# A nanobody against the strands of SEC13

The surface this nanobody covers lies toward the C-terminal end of the target, the protein SEC13 homolog. It is made of β-strands, short loops and the tail of the chain, and the nanobody meets it mainly with its CDR3 loop.

The target sequence: MGVNSVSWAPATSPGSIVSSAPGPGSVGNRRFVTGGSDNVLKIWSFDPASQSYKQEGEPLTGHTDWVRDVAWSPTVLQKSYIASASQDKTVRIWTSDPSSNGQWDSKVLNFDAPVWRVSWSLSGNVLAVSGADNKVSLWKENLRGEWECVKSIEE

The starting nanobody: QVQLVESGGGLVQAGGSLRLSCAASGRTSSIKAMGWFRQAQGKEREFVATIIRSGGRTYYTNSVKGRFTISRDDATNTVYLQMNSLKPEDTAIYYCAALEIDTDILLYRDKLYDYWGQGTQVTVSS

Backbone model:
Amino acid sequence: MGVNSVSWAPATSPGSIVSSAPGPGSVGNRRFVTGGSDNVLKIWSFDPASQSYKQEGEPLTGHTDWVRDVAWSPTVLQKSYIASASQDKTVRIWTSDPSSNGQWDSKVLNFDAPVWRVSWSLSGNVLAVSGADNKVSLWKENLRGEWECVKSIEE
Amino acid sequence: QVQLVESGGGLVQAGGSLRLSCAASGRTSSIKAMGWFRQAQGKEREFVATIIRSGGRTYYTNSVKGRFTISRDDATNTVYLQMNSLKPEDTAIYYCAALEIDTDILLYRDKLYDYWGQGTQVTVSS
Repeated sequence: MGVNSVSWAPATSPGSIVSSAPGPGSVGNRRFVTGGSDNVLKIWSFDPASQSYKQEGEPLTGHTDWVRDVAWSPTVLQKSYIASASQDKTVRIWTSDPSSNGQWDSKVLNFDAPVWRVSWSLSGNVLAVSGADNKVSLWKENLRGEWECVKSIEE
Repeated sequence: QVQLVESGGGLVQAGGSLRLSCAASGRTSSIKAMGWFRQAQGKEREFVATIIRSGGRTYYTNSVKGRFTISRDDATNTVYLQMNSLKPEDTAIYYCAALEIDTDILLYRDKLYDYWGQGTQVTVSS
């Protein structure tokens, strides 16, 4: 009951490479995100010294009700993106870049009903969102970093 | 506004081939993907294939993989569906559809698509 969803970071995502010389063929430590009934997201990374996954940084806070779903974007570009869906009727889009020293910022998308699922397109440029309103909406980030609904369809 | 006109349908024996064409006109610069759906008598309209303008990536429903090929001619704003090894189960009205959003998800959902042609009948006899 505590953890409702887990999602792996892409193997070559920013922050997955621990070597000092990243490049083609580099293999970094695996990372994943969890979200659950404690209303937070947690980032986990593999620690080679202990041969176990350890929580990375502080929990990501902001949701005021259960996190129902999490999704780590498959894109391996400059930023890492995580989407979370919550019973609190919001989606949060969490971003982290190499200069942020492991910190995550979030942007909030408001909905009229609890949100249950989030899913990234294979390219990572579109987020699909669905929830209790029986609709699927598609969202894209514009050049100013703002998220816009570009399509909404009934299930 | 975009208009889509299909052609190339007809009657063919099982094992035969047909090539469908869909010509787009109007504000064609807004089109990001074009594809084909089909509807057999008494069934819901189902996805067949789509080609994405950016990069030319193609998507197919499982029952047509290896037999159908979708392609695009950007100079004429025309999309083709080459249908080989046709089966009686391929009998349907084939509809061309166009999409103004650059996405690679939900392509199988007819409600995603913004413009539709009138359809062309394909009949495959045994």

Residues are numbered sequentially along each chain, not by an antibody scheme. All structures and outcomes here come from computation, and none has been measured in an experiment. Each round mutates the best design so far and is compared with it.

## The CDR3 loop and neighbouring CDR2

What happens when D102R and L106T enter CDR3 together? The variant is far less likely to bind, by the model, and has no reliable pose. In the starting design, the binder's Asp102 makes a backbone hydrogen bond with target Asn125, and its Leu106 rests on target Leu138. Arginine reverses a charge and threonine shrinks a hydrophobic contact, so either could be responsible.

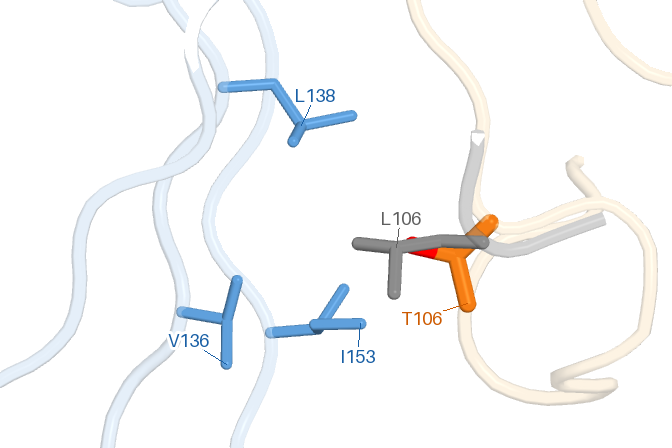
L106T, laid onto the earlier pose, beside target Val136, Leu138 and Ile153, with the old side chain gray, the new one orange and target residues blue. In every panel, a dashed line is a polar contact in that particular model; the discussion ignores those that don't recur across predictions.

What does Y59F, the removal of a hydroxyl in CDR2, do? It is expected to give a stronger binder, and this becomes the best design so far. Neither tyrosine nor phenylalanine touches the target consistently, so the contacts do not explain the gain.

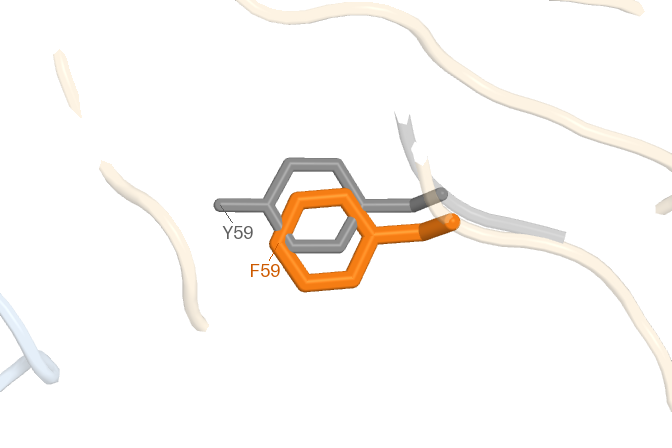
Y59F, with no target residue close enough to draw.

How does the design fare with D102Q and D114Q, which neutralize two CDR3 acids? By the model, it is much less likely to bind, and its placement becomes uncertain. Besides Asp102's bond to target Asn125, the pair puts at risk the salt bridge from binder Asp114 to target Lys151. Glutamine can hydrogen-bond but cannot pair charges, a plausible cost, though the mutations are not separated here.

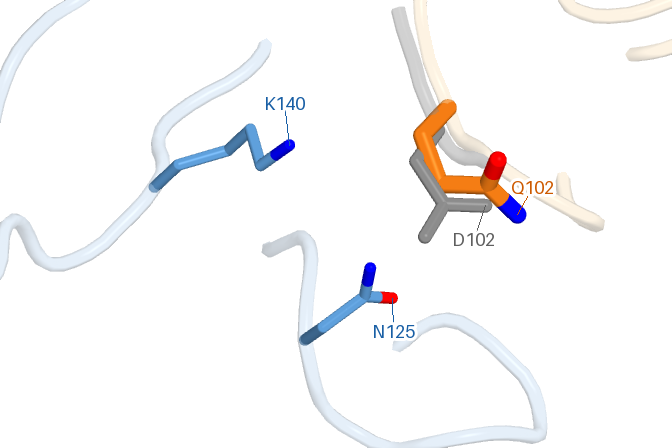
D102Q near target Asn125 and Lys140.

What comes of replacing two CDR3 leucines through L106H and L112R? A far weaker binder is expected, with no dependable pose. Binder Leu106 lies against target Leu138, while Leu112 forms a backbone hydrogen bond with target Lys151. Histidine brings polarity to a greasy contact, and arginine puts positive charge near a lysine. Either might do the damage.

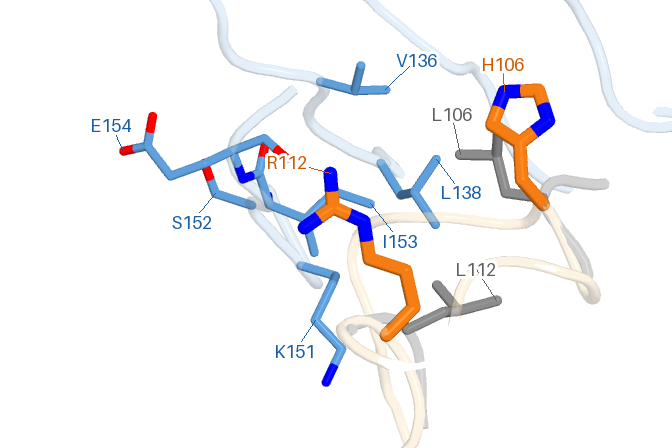
L112R and L106H, laid onto the earlier pose, with target Val136, Leu138 and Lys151 through Glu154.

## The strand faces around Ser121 and Leu138

Does it matter if I101L moves the branch point of a CDR3 side chain? The variant is about as likely to bind as before, by the model, and is not kept. Binder Ile101 touches target Val150 and Lys151, whereas leucine touches Leu138 and Val150. The backbone bond from binder Leu112 to Lys151 also disappears. The new hydrophobic contact may roughly offset these losses.

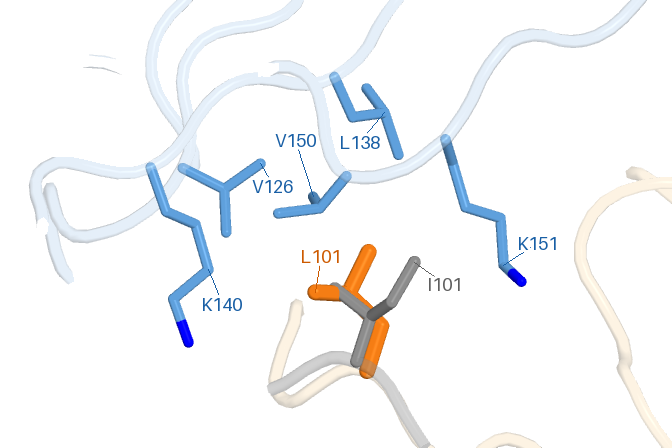
I101L among target Val126, Leu138, Lys140, Val150 and Lys151.

What about trimming a carbon from CDR3 with I105V? This is expected to be a weaker binder, so Ile105 stays. Valine keeps isoleucine's contact with target Ser121 and adds Leu138, and binder Leu106 gains target Val136. However, binder Asp104 loses its hydrogen bond to the backbone of target Ser123. These exchanges do not clearly explain the decline, but extra contacts evidently need not improve a prediction.

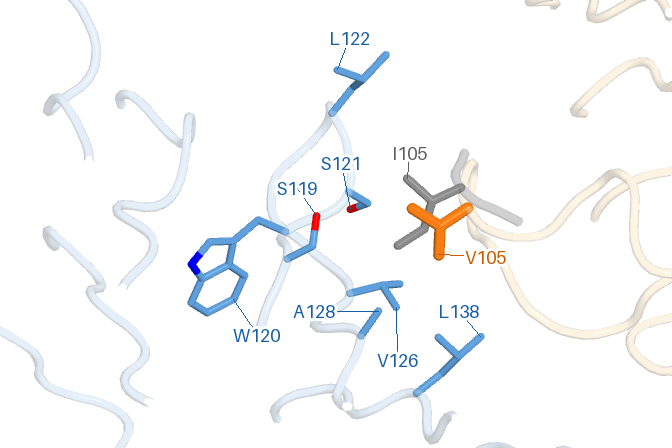
I105V with target Ser119 through Leu122, Val126, Ala128 and Leu138.

How does T103R, in the same stretch of CDR3, turn out? The model makes binding far less likely and cannot place the nanobody with confidence. Binder Thr103 sits against target Val126. A compact threonine suits that nonpolar neighbour, while a long, charged arginine probably finds too little room or too little water.

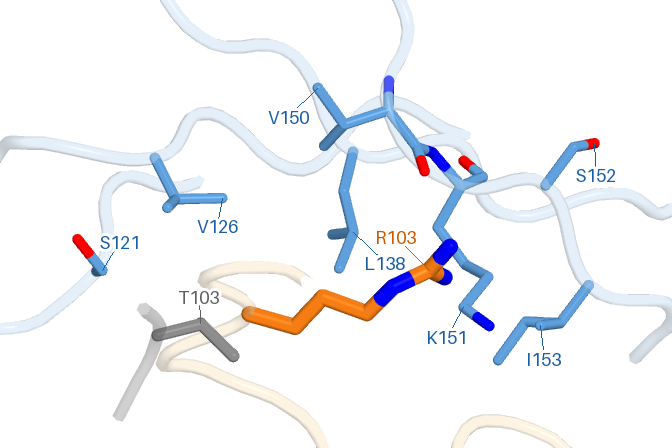
T103R, laid onto the earlier pose, with target Ser121, Val126, Leu138 and Val150 through Ile153.

What follows from R57K in CDR2 combined with I105R in CDR3? The pair is expected to make a weaker binder. Binder Arg57 only grazes target Leu122 and Ser123, and lysine makes no lasting contact. Arg105 trades packing on target Ser121 for a hydrogen bond to Ser119.

Binder Ile101 and Leu106 pick up target Leu138 and Val136 respectively, but the bonds from Asp102 to target Asn125 and from Asp104 to target Ser123 vanish. Arginine's length and charge may unsettle the loop, although R57K could share the blame.

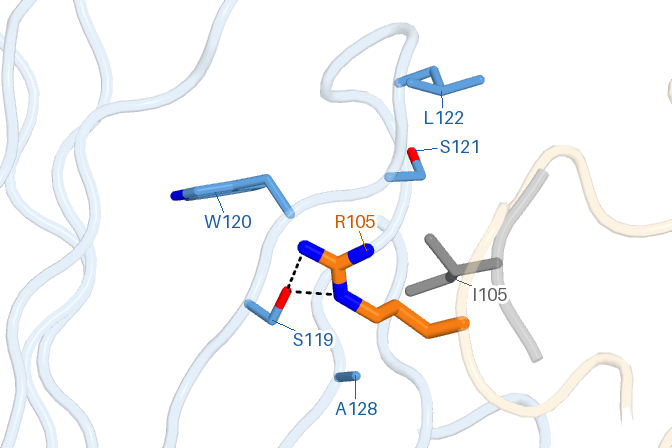
I105R with target Ser119 through Leu122 and Ala128.

What is the result of changing CDR3 neighbours with I101N and D102E? Binding becomes much less likely, by the model, and no trustworthy pose emerges. Asparagine puts a polar amide where binder Ile101 meets target Val150 and Lys151. Glutamate keeps the charge of Asp102, beside target Asn125, but lengthens it. Lost hydrophobic packing is a reasonable suspect, though unproven in this pair.

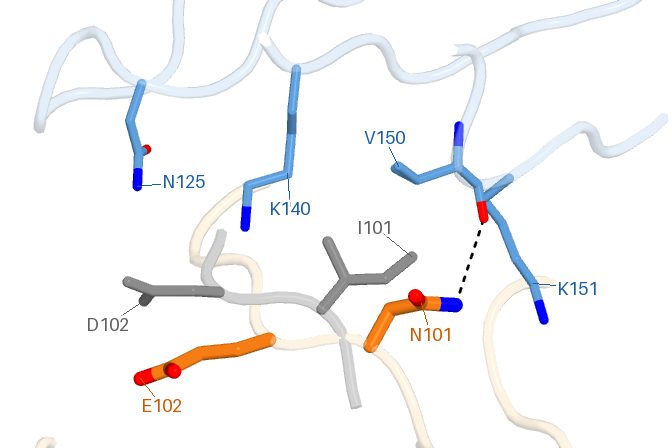
I101N and D102E near target Asn125, Lys140, Val150 and Lys151.

What does L106Q do by itself? The variant is expected to be a far weaker binder and lacks a credible pose. Glutamine is close to leucine in size, but its amide is a poor partner for target Leu138. With the earlier threonine and histidine variants, this suggests that binder position 106 needs a hydrophobic side chain.

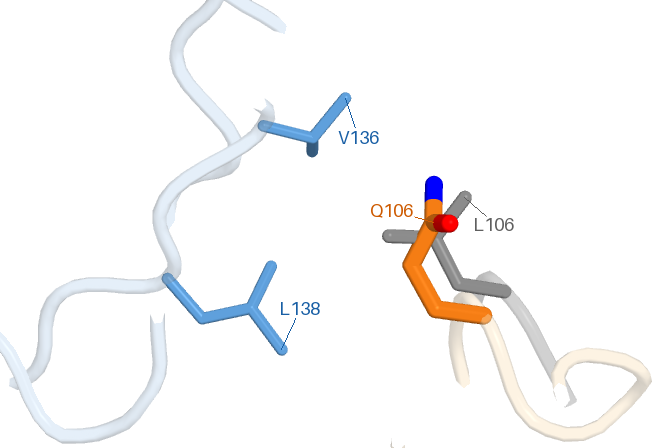
L106Q beside target Val136 and Leu138.

## The Lys151 strand and the Leu122 loop

Where does D114V, near the end of CDR3, leave the design? It is far less likely to bind, by the model. The salt bridge to target Lys151 gives way to a glancing touch, binder Leu112 loses its backbone bond to that lysine, and Ile101 leaves target Val150. New contacts, from binder Ile105 to target Ala128 and Lys111 to the target's Glu154 backbone, do not compensate. The charge pair probably anchors this side of the loop.

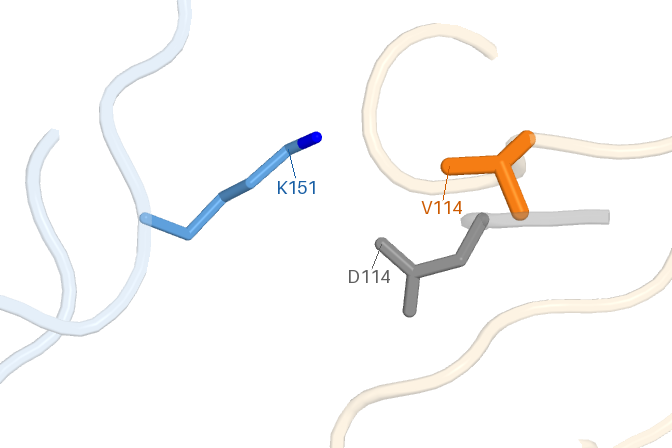
D114V next to target Lys151.

How do D104V and L112Q act together in CDR3? The expected binding strength is about unchanged, and the pair is not adopted. The pose shifts, however. Binder Asp104 packs against target Ser121 and Leu122 and hydrogen-bonds to the Leu122 and Ser123 backbone, whereas valine keeps only the Leu122 packing. Gln112 hydrogen-bonds to target Lys151 in place of leucine's backbone bond.

Binder Ile52 and Phe59 now reach Leu122 as well. Ile101 moves from target Val150 and Lys151 to Val126, and Asp102 lets go of target Asn125. A different arrangement seems to make up for what is lost.

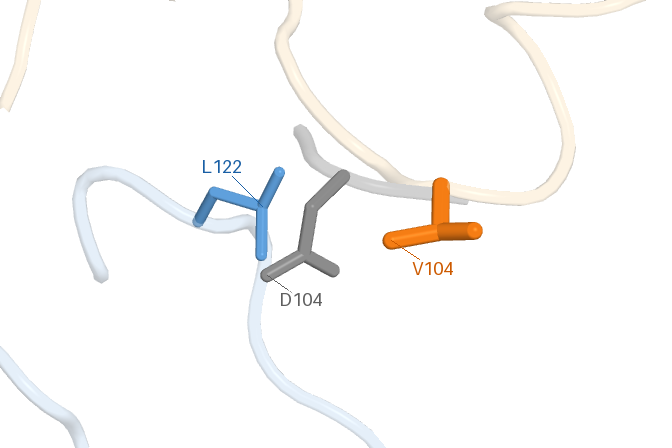
D104V beside target Leu122, with the old binder laid onto the new pose.

What happens with R57G in CDR2 and D102Y in CDR3? The design is less likely to bind, by the model. Glycine gives up Arg57's faint touch on the target, and Tyr102 leans on target Asn125 without the former backbone bond. Binder Lys111 gains a bond to the target's Glu154 backbone, while Asp104 loses its bond to Ser123. The bulky ring may displace the loop, or glycine may loosen CDR2.

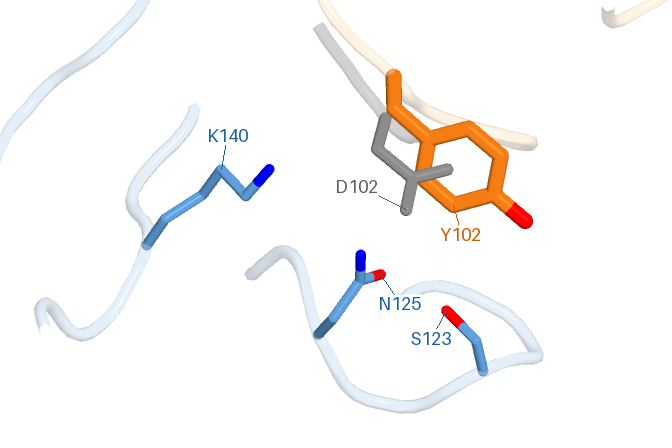
D102Y near target Ser123, Asn125 and Lys140.

And D104H on its own? A much weaker binder is expected, and the pose is no longer reliable. Binder Asp104 has a short carboxylate well suited to accepting hydrogen bonds from the target's backbone at Leu122 and Ser123. Since the variant carrying valine holds level without those bonds, the size and shape of histidine may matter as much as their loss.

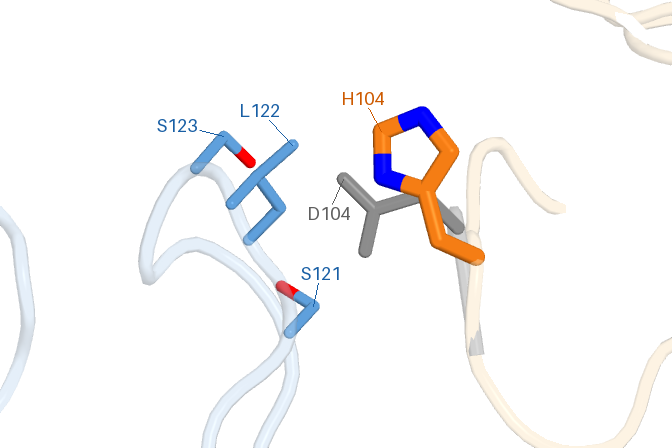
D104H with target Ser121, Leu122 and Ser123.

What do the hydrophobic replacements D104L and L112W bring? By the model, the nanobody is far less likely to bind, with no convincing placement. Leucine cannot make Asp104's bonds to the target's Leu122 loop, and tryptophan adds considerable bulk beside target Lys151. Both are larger than the valine and glutamine tolerated together at these positions, so crowding at either site is possible.

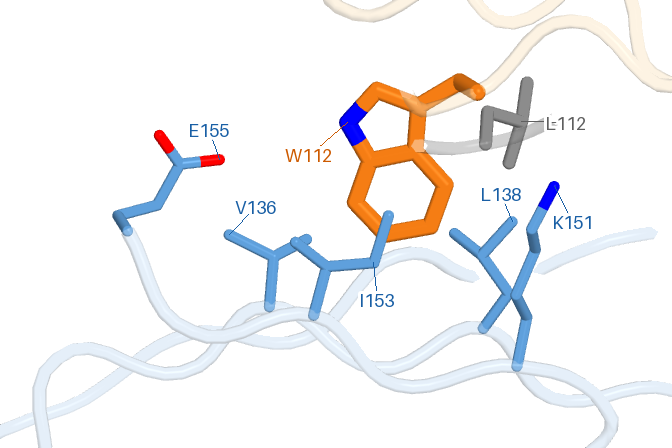
L112W with target Val136, Leu138, Lys151, Ile153 and Glu155.

## Ser119, the target's tail and the patch around Val126

How does the design respond to I105Q, an amide in the middle of CDR3? It is expected to be a stronger binder and becomes the best design so far. Gln105 keeps the packing on target Ser121 and adds a hydrogen bond to the Ser119 backbone. Binder Leu106 gains target Val136, and Leu112 gains target Ile153 as Arg109 leaves it.

The bond from binder Asp104 to target Ser123 is lost, as it is with valine or arginine at 105, so that loss cannot alone explain their outcomes. Glutamine probably succeeds by reaching a backbone partner that valine cannot bond to, without arginine's bulk and charge.

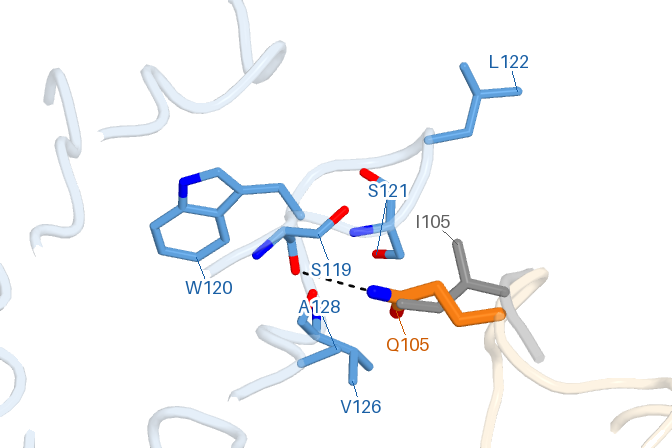
I105Q with target Ser119 through Leu122, Val126 and Ala128.

What is the effect of R109V, further along CDR3? The variant is much less likely to bind, by the model, and its pose is uncertain. Binder Arg109 forms a salt bridge with target Glu155 and a hydrogen bond to the Glu154 backbone. Valine has neither the reach nor the charge for this acidic tail, which probably accounts for the drop.

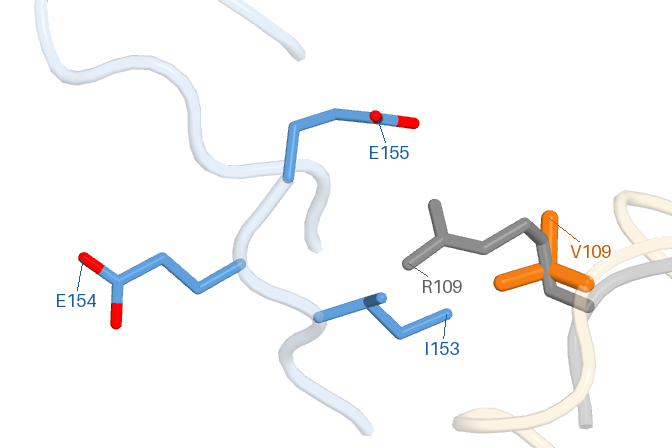
R109V beside target Ile153, Glu154 and Glu155.

What happens when A33V in CDR1 accompanies I101L in CDR3? The result is expected to be a stronger binder, and both mutations are kept. Binder position 33 has no stable target contact before or after. Ile101 by now touches only target Lys151, whereas Leu101 nestles among Val126, Leu138, Lys140 and Val150. That mostly hydrophobic setting suits leucine, but I101L alone was neutral earlier, so the gain may depend on Val33 or on the Gln105 now present.

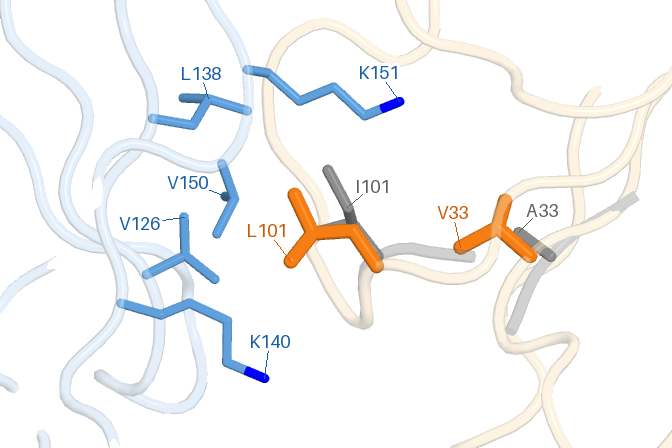
I101L and A33V, with target Val126, Leu138, Lys140, Val150 and Lys151.

## What SEC13 asks of a binder

The best design overall carries A33V, Y59F, I101L and I105Q. It is expected to be a far stronger binder than the starting nanobody, although its modelled interface is only moderately confident.

Its sequence: QVQLVESGGGLVQAGGSLRLSCAASGRTSSIKVMGWFRQAQGKEREFVATIIRSGGRTFYTNSVKGRFTISRDDATNTVYLQMNSLKPEDTAIYYCAALELDTDQLLYRDKLYDYWGQGTQVTVSS

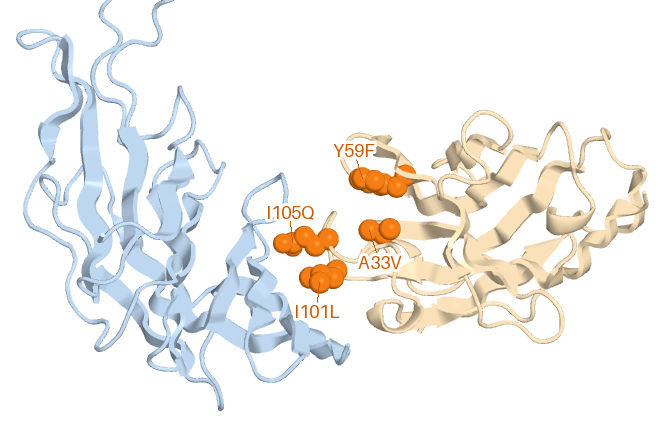
The whole final complex, with the target pale blue, the binder pale orange and the side chains that differ from the start as orange spheres.

The predictions favor a CDR3 that lays hydrophobic side chains on the target's strands: leucine at 106 over Val136 and Leu138, leucine at 101 among Val126, Leu138, Lys140 and Val150, and a compact threonine at 103 against Val126. Binder Lys111 and Leu112 cover target Ile153. Phe59 and Val33 belong to the favored design without an evident contact role.

Around that packing, the predictions favor well-placed polar groups. Binder Asp114 pairs with target Lys151, Gln105 and Asp104 bond to the backbone at Ser119 and Leu122, and Asp102 and Leu112 make backbone bonds with Asn125 and Lys151. Arg109 is worth keeping, although its contacts with the acidic tail are not seen in the final model.

They disfavor polar residues at 106, arginine at 103, larger side chains at 104, and removing the charge at 109 or 114. Every replacement of Asp102 also fares worse, but always alongside another mutation, so the case against changing it is less certain.